# Mutating an antibody Fv against UPF0250 protein A9R00_04370

The target is UPF0250 protein A9R00_04370 from Oceanospirillales: MPIKSTLPKGALSGNKTPKDAPKIEFPCANYPVKVVGQCIAGYDTIVIEVMRRYDPSLDISKVHAKDSAKGTFRSITLYINATGKDQLEKLHAELTSLDCVKMVM

The starting binder, numbered sequentially along its heavy and light chains: VH: QVQLVQSGAEVKKPGASVKVSCKASGYTFTSYPLNWMRQAPGQGLEWMGWIEPLVGRLKYADKFQGRVTFTLDTSISTAYMELSRLRSDDTAVYYCARNGYLSPHYFAYWGQGTLVTVSS VL: DVVMTQSPLSLPVTLGQPASISCRSSQSLVHFNGNTLLHWYLQKPGQSPQLLIYKASNRASGVPDRFSGSGSGTDFTLKISRVEAEDVGVYYCMQSLQDPLTFGQGTKLEIK

Predicted structure:
């Protein structure tokens, strides 16, 4: 079974989350999205282009990137203006569908 | 319609440099990486590296590290590959290529190629 | 580096007959998402390469259904059910699992 990622329960849900999980109030500025995937050509660009569709105001100068010790994986973290649960669910689904993405957090 | 149009053939002497251009049209230039490959006469394809116009990241294949430079002019949607200290075994057709939609794994569009001949 | 080995290197075929090209990788090309990152290109005489098959078995847009790809892990096959004159050229497999991206040596298909 390929592992793309699942959204943590409680990150996007309302009243059936685990105890102590925060509810997200929208809009939520600077909502972090971490995308882990293959360290390959175009990784950053592909992830950013998907994220820009869900937040056209995305500031790519704030990208935080990290390569794994062996250079096999790369993670990038961007901060979006989260405007709703539907937006985040669609973004997560599209990111996890990408050929190069392993996990979205 | 996606197109990648490369500069014309060049003849160079050993020790010189060559700069091949790749002009993109039919898509948003910064939304896709570009890869560079070459093919010596009668030989197979060899990957040289990539550049991401959006973020300015690039990587050179180890074999070319120190001799190859990728640059961009985003105002005219053009990428450049410069190879220095040319040797006769650098004689090849050089290609730029763009990946498929939202996939870094395969090259859906290729330039027409640029023959670079290195001879004394 | 992942080594890609094609066979045969030269493939003369009679028009209308099937053709089969083998590609073997030095390691598994199965990605962590379950996709197999093996691709096929055709380079027709005097042209640049064109994508035929991506991710082992998916035909690229505009590629006739007489082309099919199969295989998983390290052993891959490109099949042409009935060779046409326009199929002449050099076929390359390529892996994209890891850098450096690497190609097979090529298989030259000719009409005999």
């Amino acid at each position: 079974m390929p592992i793309k990622s699942t959204l943590p329960k409680g990150a996007l849900s309302g009243n059936k989350t685990p105890k102590d999980a925060p509810k997200i109030e929208f809009p939520c500025a600077n909502y972090p999205v971490k995308v882990v995937g293959q360290c390959i050509a175009g990784y950053d660009t592909i992830v950013i282009e998907v994220m820009r569709r869900y937040d056209p105001s995305l500031d790519i100068s704030k990208v935080h990137a990290k390569d794994s010790a062996k250079g096999t994986f790369r993670s990038i973290t961007l901060y979006i203006n989260a405007t709703g649960k539907d937006q985040l669910e669609k973004l997560h689904a599209e990111l996890t569908s990408l050929d190069c993405v392993k996990m979205v957090m | 319609q996606v197109q990648l149009v490369q500069s014309g053939a060049e003849v160079k002497k050993p020790g010189a440099s060559v700069k091949v251009s790749c002009k993109a049209s039919g898509y948003t230039f910064t939304s896709y990486p570009l890869n560079w490959m070459r093919q010596a006469p009668g030989q197979g394809l060899e990957w040289m590296g990539w550049i991401e116009p959006l973020v300015g990241r690039l990587k050179y294949a180890d074999k070319f590290q120190g001799r190859v430079t990728f640059t961009l002019d985003t105002s005219i949607s053009t990428a450049y590959m410069e190879l220095s200290r040319l040797r006769s075994d650098d004689t090849a057709v050089y290609y730029c290529a763009r990946n498929g939609y939202l996939s870094p794994h395969y090259f859906a569009y290729w330039g027409q190629g640029t023959l670079v001949t290195v001879s004394s | 580096d992942v080594v890609m080995t094609q066979s045969p290197l030269s493939l003369p075929v009679t028009l209308g007959q099937p053709a089969s090209i083998s590609c073997r990788s030095s390691q598994s090309l199965v990605h962590f998402n379950g996709n197999t990152l093996l691709h096929w290109y055709l380079q027709k005489p005097g042209q640049s390469p064109q994508l035929l098959i991506y991710k082992a078995s998916n035909r690229a847009s505009g590629v006739p259904d007489r082309f099919s790809g199969s295989g998983s892990g390290t052993d891959f096959t490109l099949k042409i059910s009935r060779v046409e004159a326009e199929d002449v050229g050099v076929y390359y497999c390529m892996q994209s699992l890891q850098d450096p991206l690497t190609f097979g040596q090529g298989t030259k298909l000719e009409i005999k």

Every structure and binding outcome here is computed rather than measured.

## Heavy R57W and light S96D

Heavy R57 forms a salt bridge with target D44 and lies against the like-charged target R74. The light S96 backbone hydrogen-bonds to target Q38. With heavy R57W and light S96D, predicted affinity falls sharply, so the starting design remains the baseline.

No reliable pose emerges. Losing the salt bridge or adding an acid near target Q38 could each be responsible.

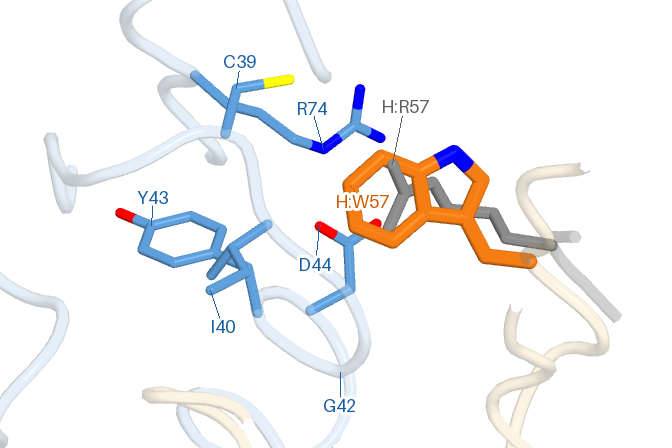
Heavy R57W overlaid on the earlier pose near target D44 and R74, with the old side chain gray, the new one orange and target residues blue. These views use one predicted model apiece and draw its polar contacts as dashes; the discussion ignores those that don't recur across predictions.

## Heavy S31F, L54I and P104A

Heavy S31 hydrogen-bonds to target E49, heavy L54 contacts target T45, I48 and I60, and heavy P104 sits against target I40, I46 and C100. Mutating them to F, I and A yields a binder predicted to grip far less firmly than the baseline.

The complex cannot be modelled confidently, and any of these mutations could be at fault.

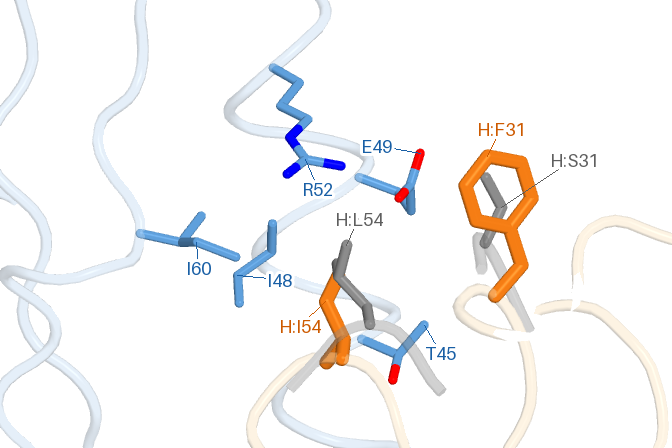
Heavy L54I and S31F near target T45, I48, E49 and I60.

## Heavy N99I and H105F

In CDR-H3, heavy N99 grazes target A41, while heavy H105 rests on target D99 and hydrogen-bonds to its backbone. Predicted status of heavy N99I with H105F: affinity improved, making this the new baseline.

Heavy I99 only brushes target I46, but heavy F105 spreads across target Q38, I40, D99 and C100. A nonpolar ring plausibly suits this partly hydrophobic patch better than histidine, though neither mutation is tested alone. The heavy R57 salt bridge is lost.

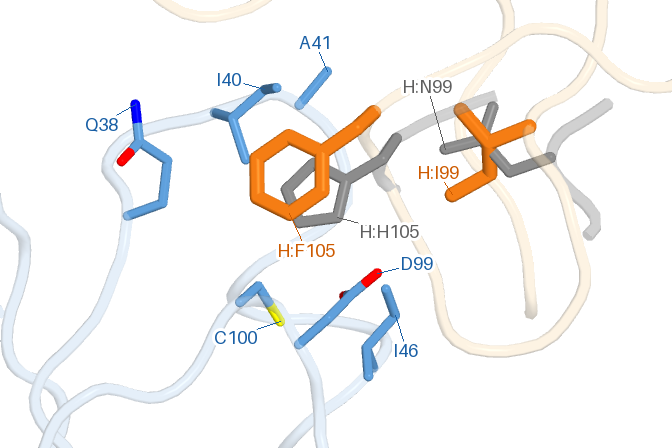
Heavy H105F and N99I with target Q38, I40, I46, D99 and C100.

## Heavy L54V and S103M

Heavy L54 lies against target T45, I48 and I60, and heavy S103 hydrogen-bonds to target D99. In terms of predicted binding, heavy L54V with S103M makes the binder far inferior to the baseline.

There is no trustworthy pose to inspect. Valine may be too short for the isoleucine patch, and methionine lacks serine's hydrogen-bond donor.

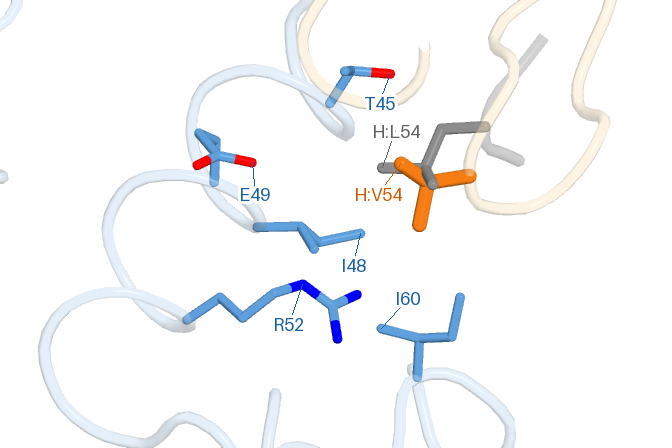
Heavy L54V beside target T45, I48 and I60.

## Heavy R57K and P104W

Heavy R57 now leans on target R74, while heavy P104 fits against target I40, I46 and C100. If heavy R57K and P104W are engineered in, the target is expected to find the binder a much looser partner.

The pose is again uncertain. Tryptophan could well overfill the proline's site, but the lysine may also contribute.

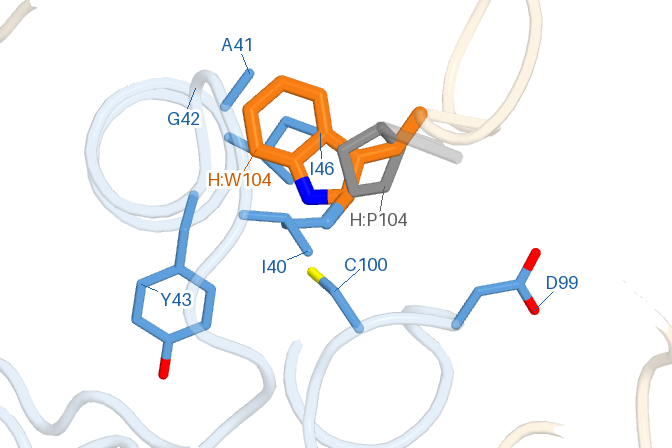
Heavy P104W among target I40, I46 and C100.

## Heavy V55I and light H31N

Heavy V55 in CDR-H2 touches target D44, and light H31 in CDR-L1 contacts and hydrogen-bonds to target Q38. With heavy V55I and light H31N, computed affinity rises, and both are carried forward.

Heavy I55 still touches target D44. Light N31 keeps the bond to target Q38 and also bonds to the target D99 backbone, so a compact amide may fit this polar spot well. The heavy R57 salt bridge returns too, which could share the credit.

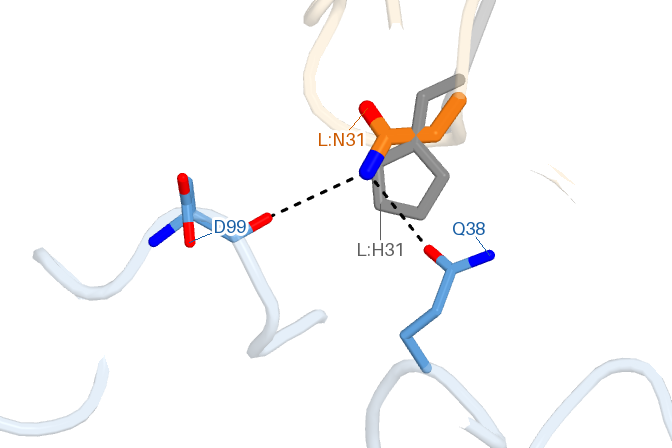
Light H31N with target Q38 and D99.

## Heavy G100P, light L97I and light D99E

Neither heavy G100 nor light D99 makes lasting contact with the target, while the light L97 backbone hydrogen-bonds to target Q38. Introducing heavy G100P with light L97I and D99E yields a binder predicted to grip more firmly, and it becomes the baseline.

Light I97 keeps the backbone bond, and the longer light E99 hydrogen-bonds to the target A41 backbone. Heavy P100 has no persistent contact but may stiffen CDR-H3, where neighboring heavy Y101 gains a hydrogen bond to target R53.

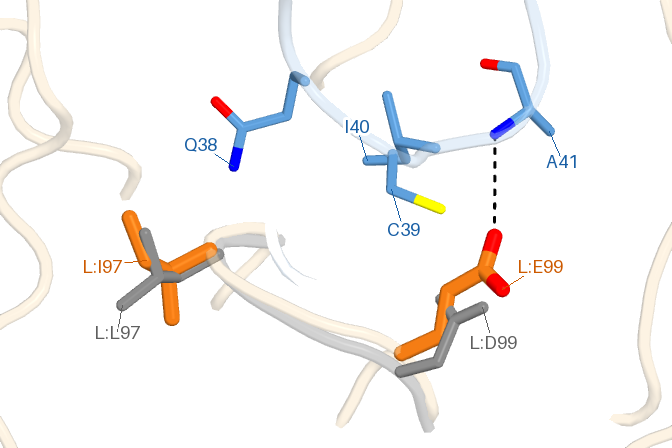
Light L97I and D99E alongside target Q38 through A41.

## Heavy P104E and light N33D

Heavy P104 nestles against target I40, G42, I46 and C100, and light N33 hydrogen-bonds to the backbone of target D99 and V101. Predicted status of heavy P104E with light N33D: affinity greatly diminished versus the baseline.

The binder shifts, and neither acid holds on to the target. Glutamate probably suits the hydrophobic site poorly, while aspartate cannot donate hydrogen bonds as asparagine does.

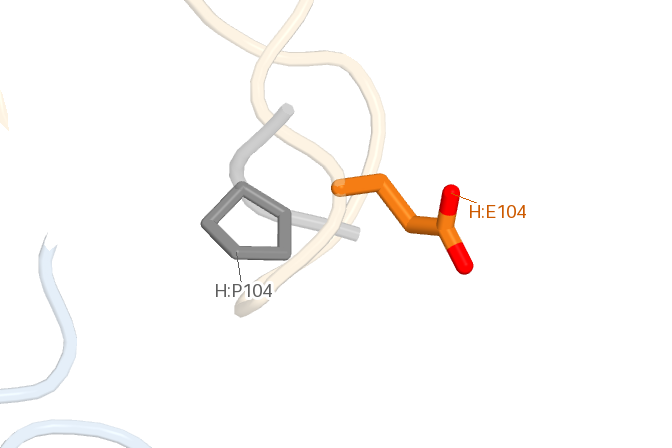
Heavy P104E, with the old binder overlaid on the new pose and no target residue near enough to draw.

## Heavy Y32N and L102I

Heavy Y32 skims target T45, and heavy L102 rests on target L98. For target binding, heavy Y32N with L102I is predicted to leave the binder far behind the baseline.

Neither new residue keeps a stable contact, and heavy Y101 and S103 lose their hydrogen bonds. Isoleucine's branching near the backbone may distort CDR-H3, or the tyrosine may have supported that loop.

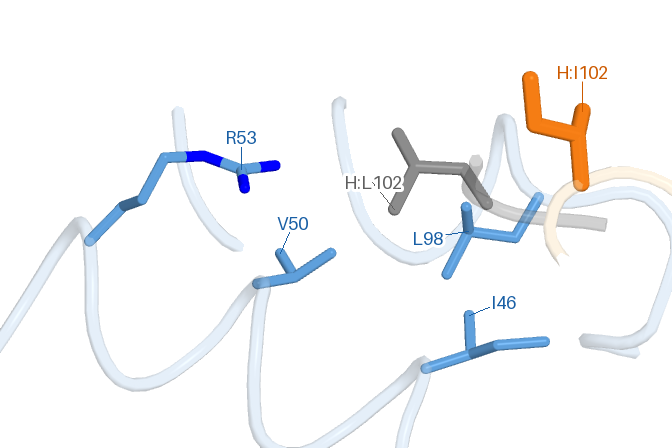
Heavy L102I near target I46, V50, R53 and L98.

## Heavy T30Q, heavy F105R and light E99F

Heavy T30 grazes target T45, heavy F105 covers target Q38, I40, D99 and C100, and light E99 bonds to the target A41 backbone. If they become Q, R and F respectively, the target is predicted to find a far looser partner.

Heavy Q30 remains marginal and light F99 meets target I40 and A41, but the pose moves and heavy R105 disengages. Burying a charge beside target I40 may cost too much, even with target D99 nearby.

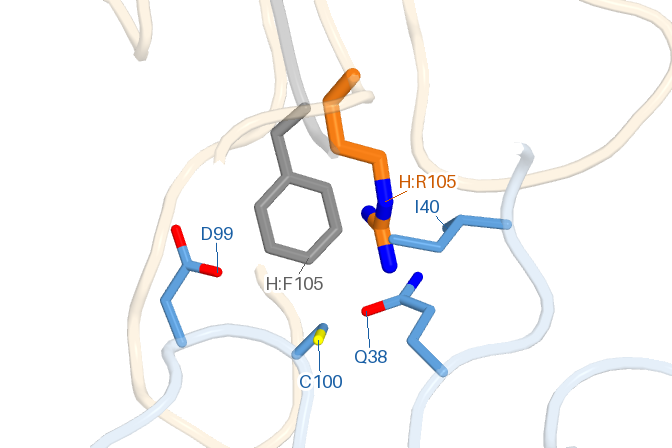
Heavy F105R with target Q38, I40, D99 and C100.

## Heavy F105H and light E99L

Here heavy F105, on the patch around target I40, reverts to histidine, and light E99, bonded to target A41, becomes leucine. With these mutations, modelled affinity falls below the baseline.

Heavy H105 hydrogen-bonds to target D99 and touches target C100 but gives up target Q38 and I40. Light L99 merely brushes target C39, and light N31 loses its bond to target Q38. Either mutation could be loosening this region.

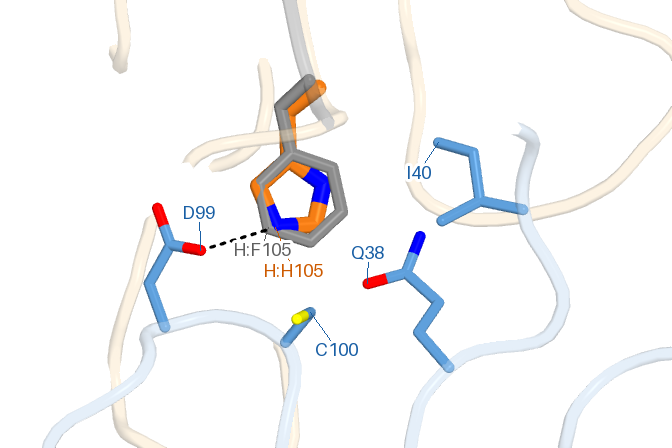
Heavy F105H beside target Q38, I40, D99 and C100.

## Heavy P33A and light E99D

Heavy P33 in CDR-H1 lies on target A41 and G42, and light E99 bonds to the target A41 backbone. Heavy P33A with light E99D yields a binder predicted to grip about as firmly as the baseline, which stays in place.

Alanine makes only glancing contact, and aspartate loses the bond. These interactions may be dispensable here, or offset by new contacts such as heavy E52 against target G42.

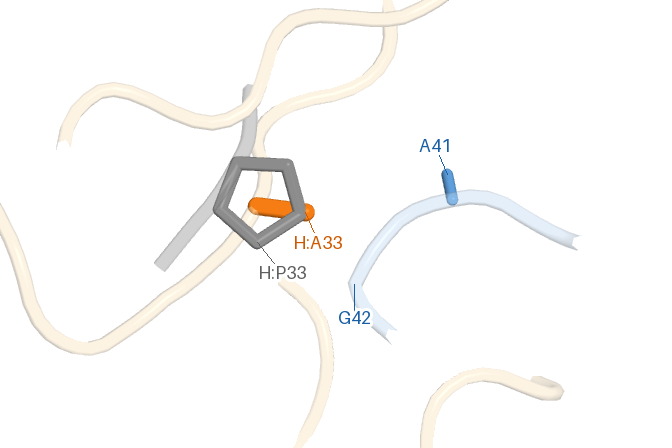
Heavy P33A next to target A41 and G42.

## Light F32H and E99Y

Light F32 sits among target G37, Q38, F73, C100, V101 and K102, while light E99 bonds to target A41. Predicted status of light F32H with E99Y: affinity diminished.

Light Y99 preserves that bond and adds contact with target I40. Light H32 retains only target Q38, F73 and K102, so poorer filling by a smaller, more polar ring is the likelier cause.

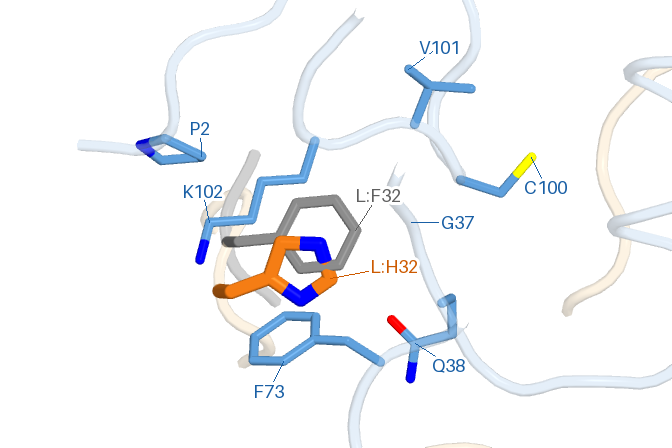
Light F32H among target G37, Q38, F73, C100, V101 and K102.

## Heavy I55L and light N33H

Heavy I55 touches target D44, and light N33 bonds to the backbone of target D99 and V101. In terms of predicted binding, heavy I55L with light N33H is roughly on par with the baseline and is not carried forward.

Leucine extends to target I48 and V63 without evident net benefit. Histidine bonds to the backbone of target L98 and V101, apparently taking over asparagine's job.

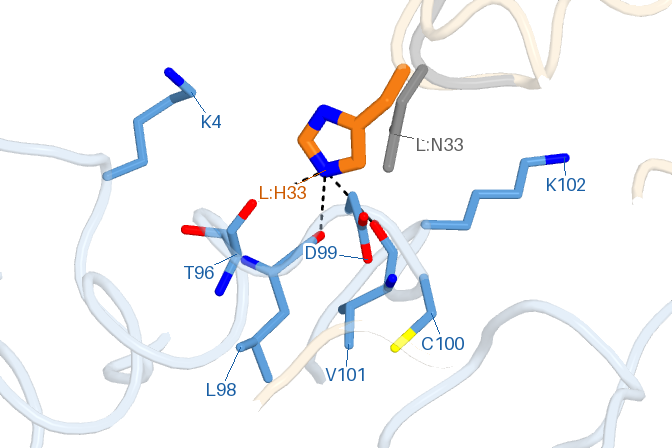
Light N33H near target L98, D99 and V101.

## Heavy L102G and F105H

Heavy L102 contacts target L98, and heavy F105 spans target Q38, I40, D99 and C100. If heavy L102G and F105H are built in, the target is expected to find the binder a looser partner.

Glycine only skims target I46, L98 and D99, histidine rests on target D99 alone, and light N31 again loses its bond to target Q38. A less hydrophobic CDR-H3 face is a plausible cause.

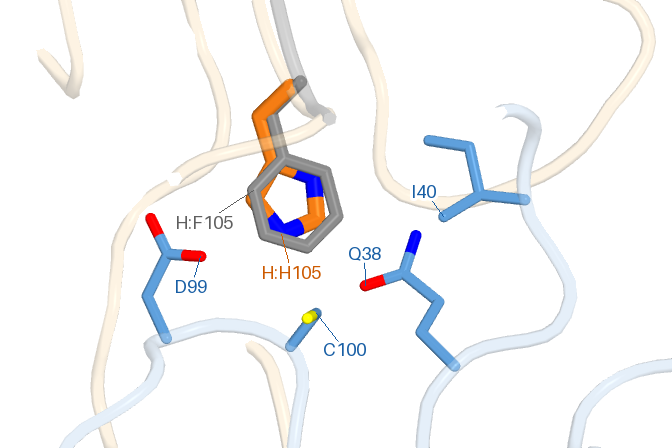
Heavy F105H with target Q38, I40, D99 and C100.

## Heavy L102G, heavy F105H and light E99D

This variant repeats those heavy mutations and also shortens light E99, which bonds to the target A41 backbone. With all three, predicted affinity falls far below the baseline.

Heavy G102 stays marginal, heavy H105 touches target I40 and D99, and light D99 makes no lasting contact. Light N33 also loses its bond to target D99. Only light E99D separates this from the previous variant, suggesting the glutamate matters more once CDR-H3 is compromised.

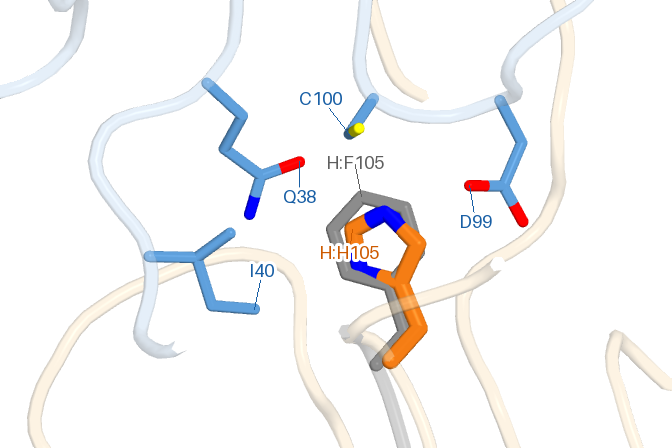
Heavy F105H in this variant, near target Q38, I40, D99 and C100.

## Heavy S103N and F105Y

Heavy S103 hydrogen-bonds to target D99, which is also part of the patch under heavy F105. Predicted status of heavy S103N with F105Y: affinity roughly retained, with no change of baseline.

Asparagine keeps the bond, while tyrosine covers the same patch and hydrogen-bonds to target Q38. Light N31 loses its bond to target Q38 and light E99 its bond to target A41, perhaps cancelling any gain.

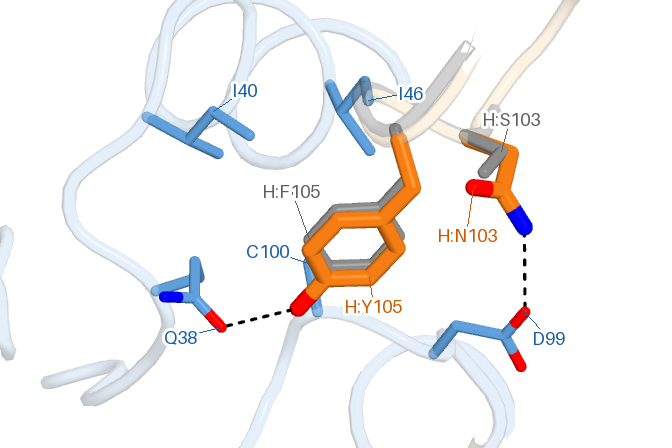
Heavy F105Y and S103N with target Q38, I40, D99 and C100.

## Heavy F105G and light I97L

Heavy F105 lies across target Q38, I40, D99 and C100, and the light I97 backbone bonds to target Q38. Heavy F105G with light I97L yields a binder predicted to grip about as firmly, so the baseline stands.

Light L97 keeps the backbone bond, while glycine scarcely reaches target I40. Heavy L102 gains contact with target I46 and V50, which may compensate, but the contacts do not fully explain why losing the ring is tolerated.

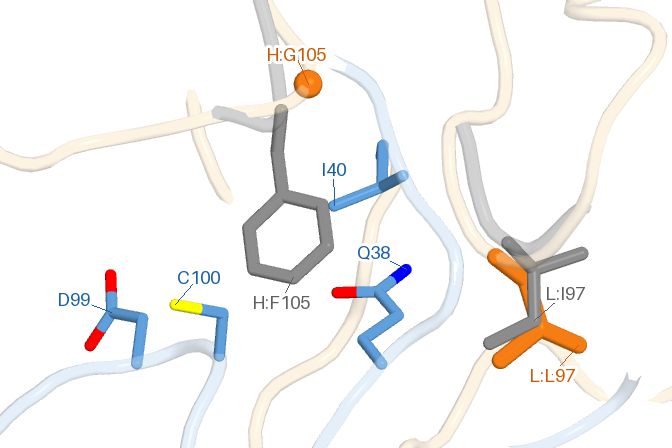
Heavy F105G and light I97L near target Q38, I40, D99 and C100.

## What this target wants from a binder

The best design carries heavy V55I, N99I, G100P and H105F with light H31N, L97I and D99E. It has a confidently modelled interface and is predicted to bind far better than the start.

Its sequence: VH: QVQLVQSGAEVKKPGASVKVSCKASGYTFTSYPLNWMRQAPGQGLEWMGWIEPLIGRLKYADKFQGRVTFTLDTSISTAYMELSRLRSDDTAVYYCARIPYLSPFYFAYWGQGTLVTVSS VL: DVVMTQSPLSLPVTLGQPASISCRSSQSLVNFNGNTLLHWYLQKPGQSPQLLIYKASNRASGVPDRFSGSGSGTDFTLKISRVEAEDVGVYYCMQSIQEPLTFGQGTKLEIK

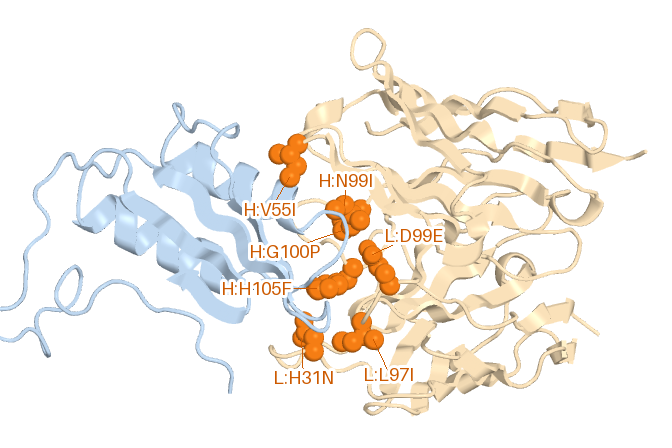
The final complex, with the target pale blue, the binder pale orange and side chains that differ from the start as orange spheres.

Because the mutations come in groups, preferences at single positions are inferences. The predictions favor a nonpolar center, with a compact proline at heavy 104 against target I40 and I46, and phenylalanine at light 32 beside target F73. They also favor leucine at heavy 54 and 102, facing target I48 and L98 respectively. At heavy 105, phenylalanine, tyrosine and even glycine appear in comparable designs, whereas variants with histidine or arginine fare worse.

Around that center, the predictions favor neutral hydrogen-bond donors toward target Q38 and the stretch around target D99: asparagine at light 31, asparagine or histidine at light 33, and serine or asparagine at heavy 103. Arginine at heavy 57, facing target D44, and glutamate at light 99, facing target A41, are the safer choices. The predictions argue against bulk or charge at heavy 104, beta-branched replacements for the heavy 54 and 102 leucines, and acids at light 33 or 96.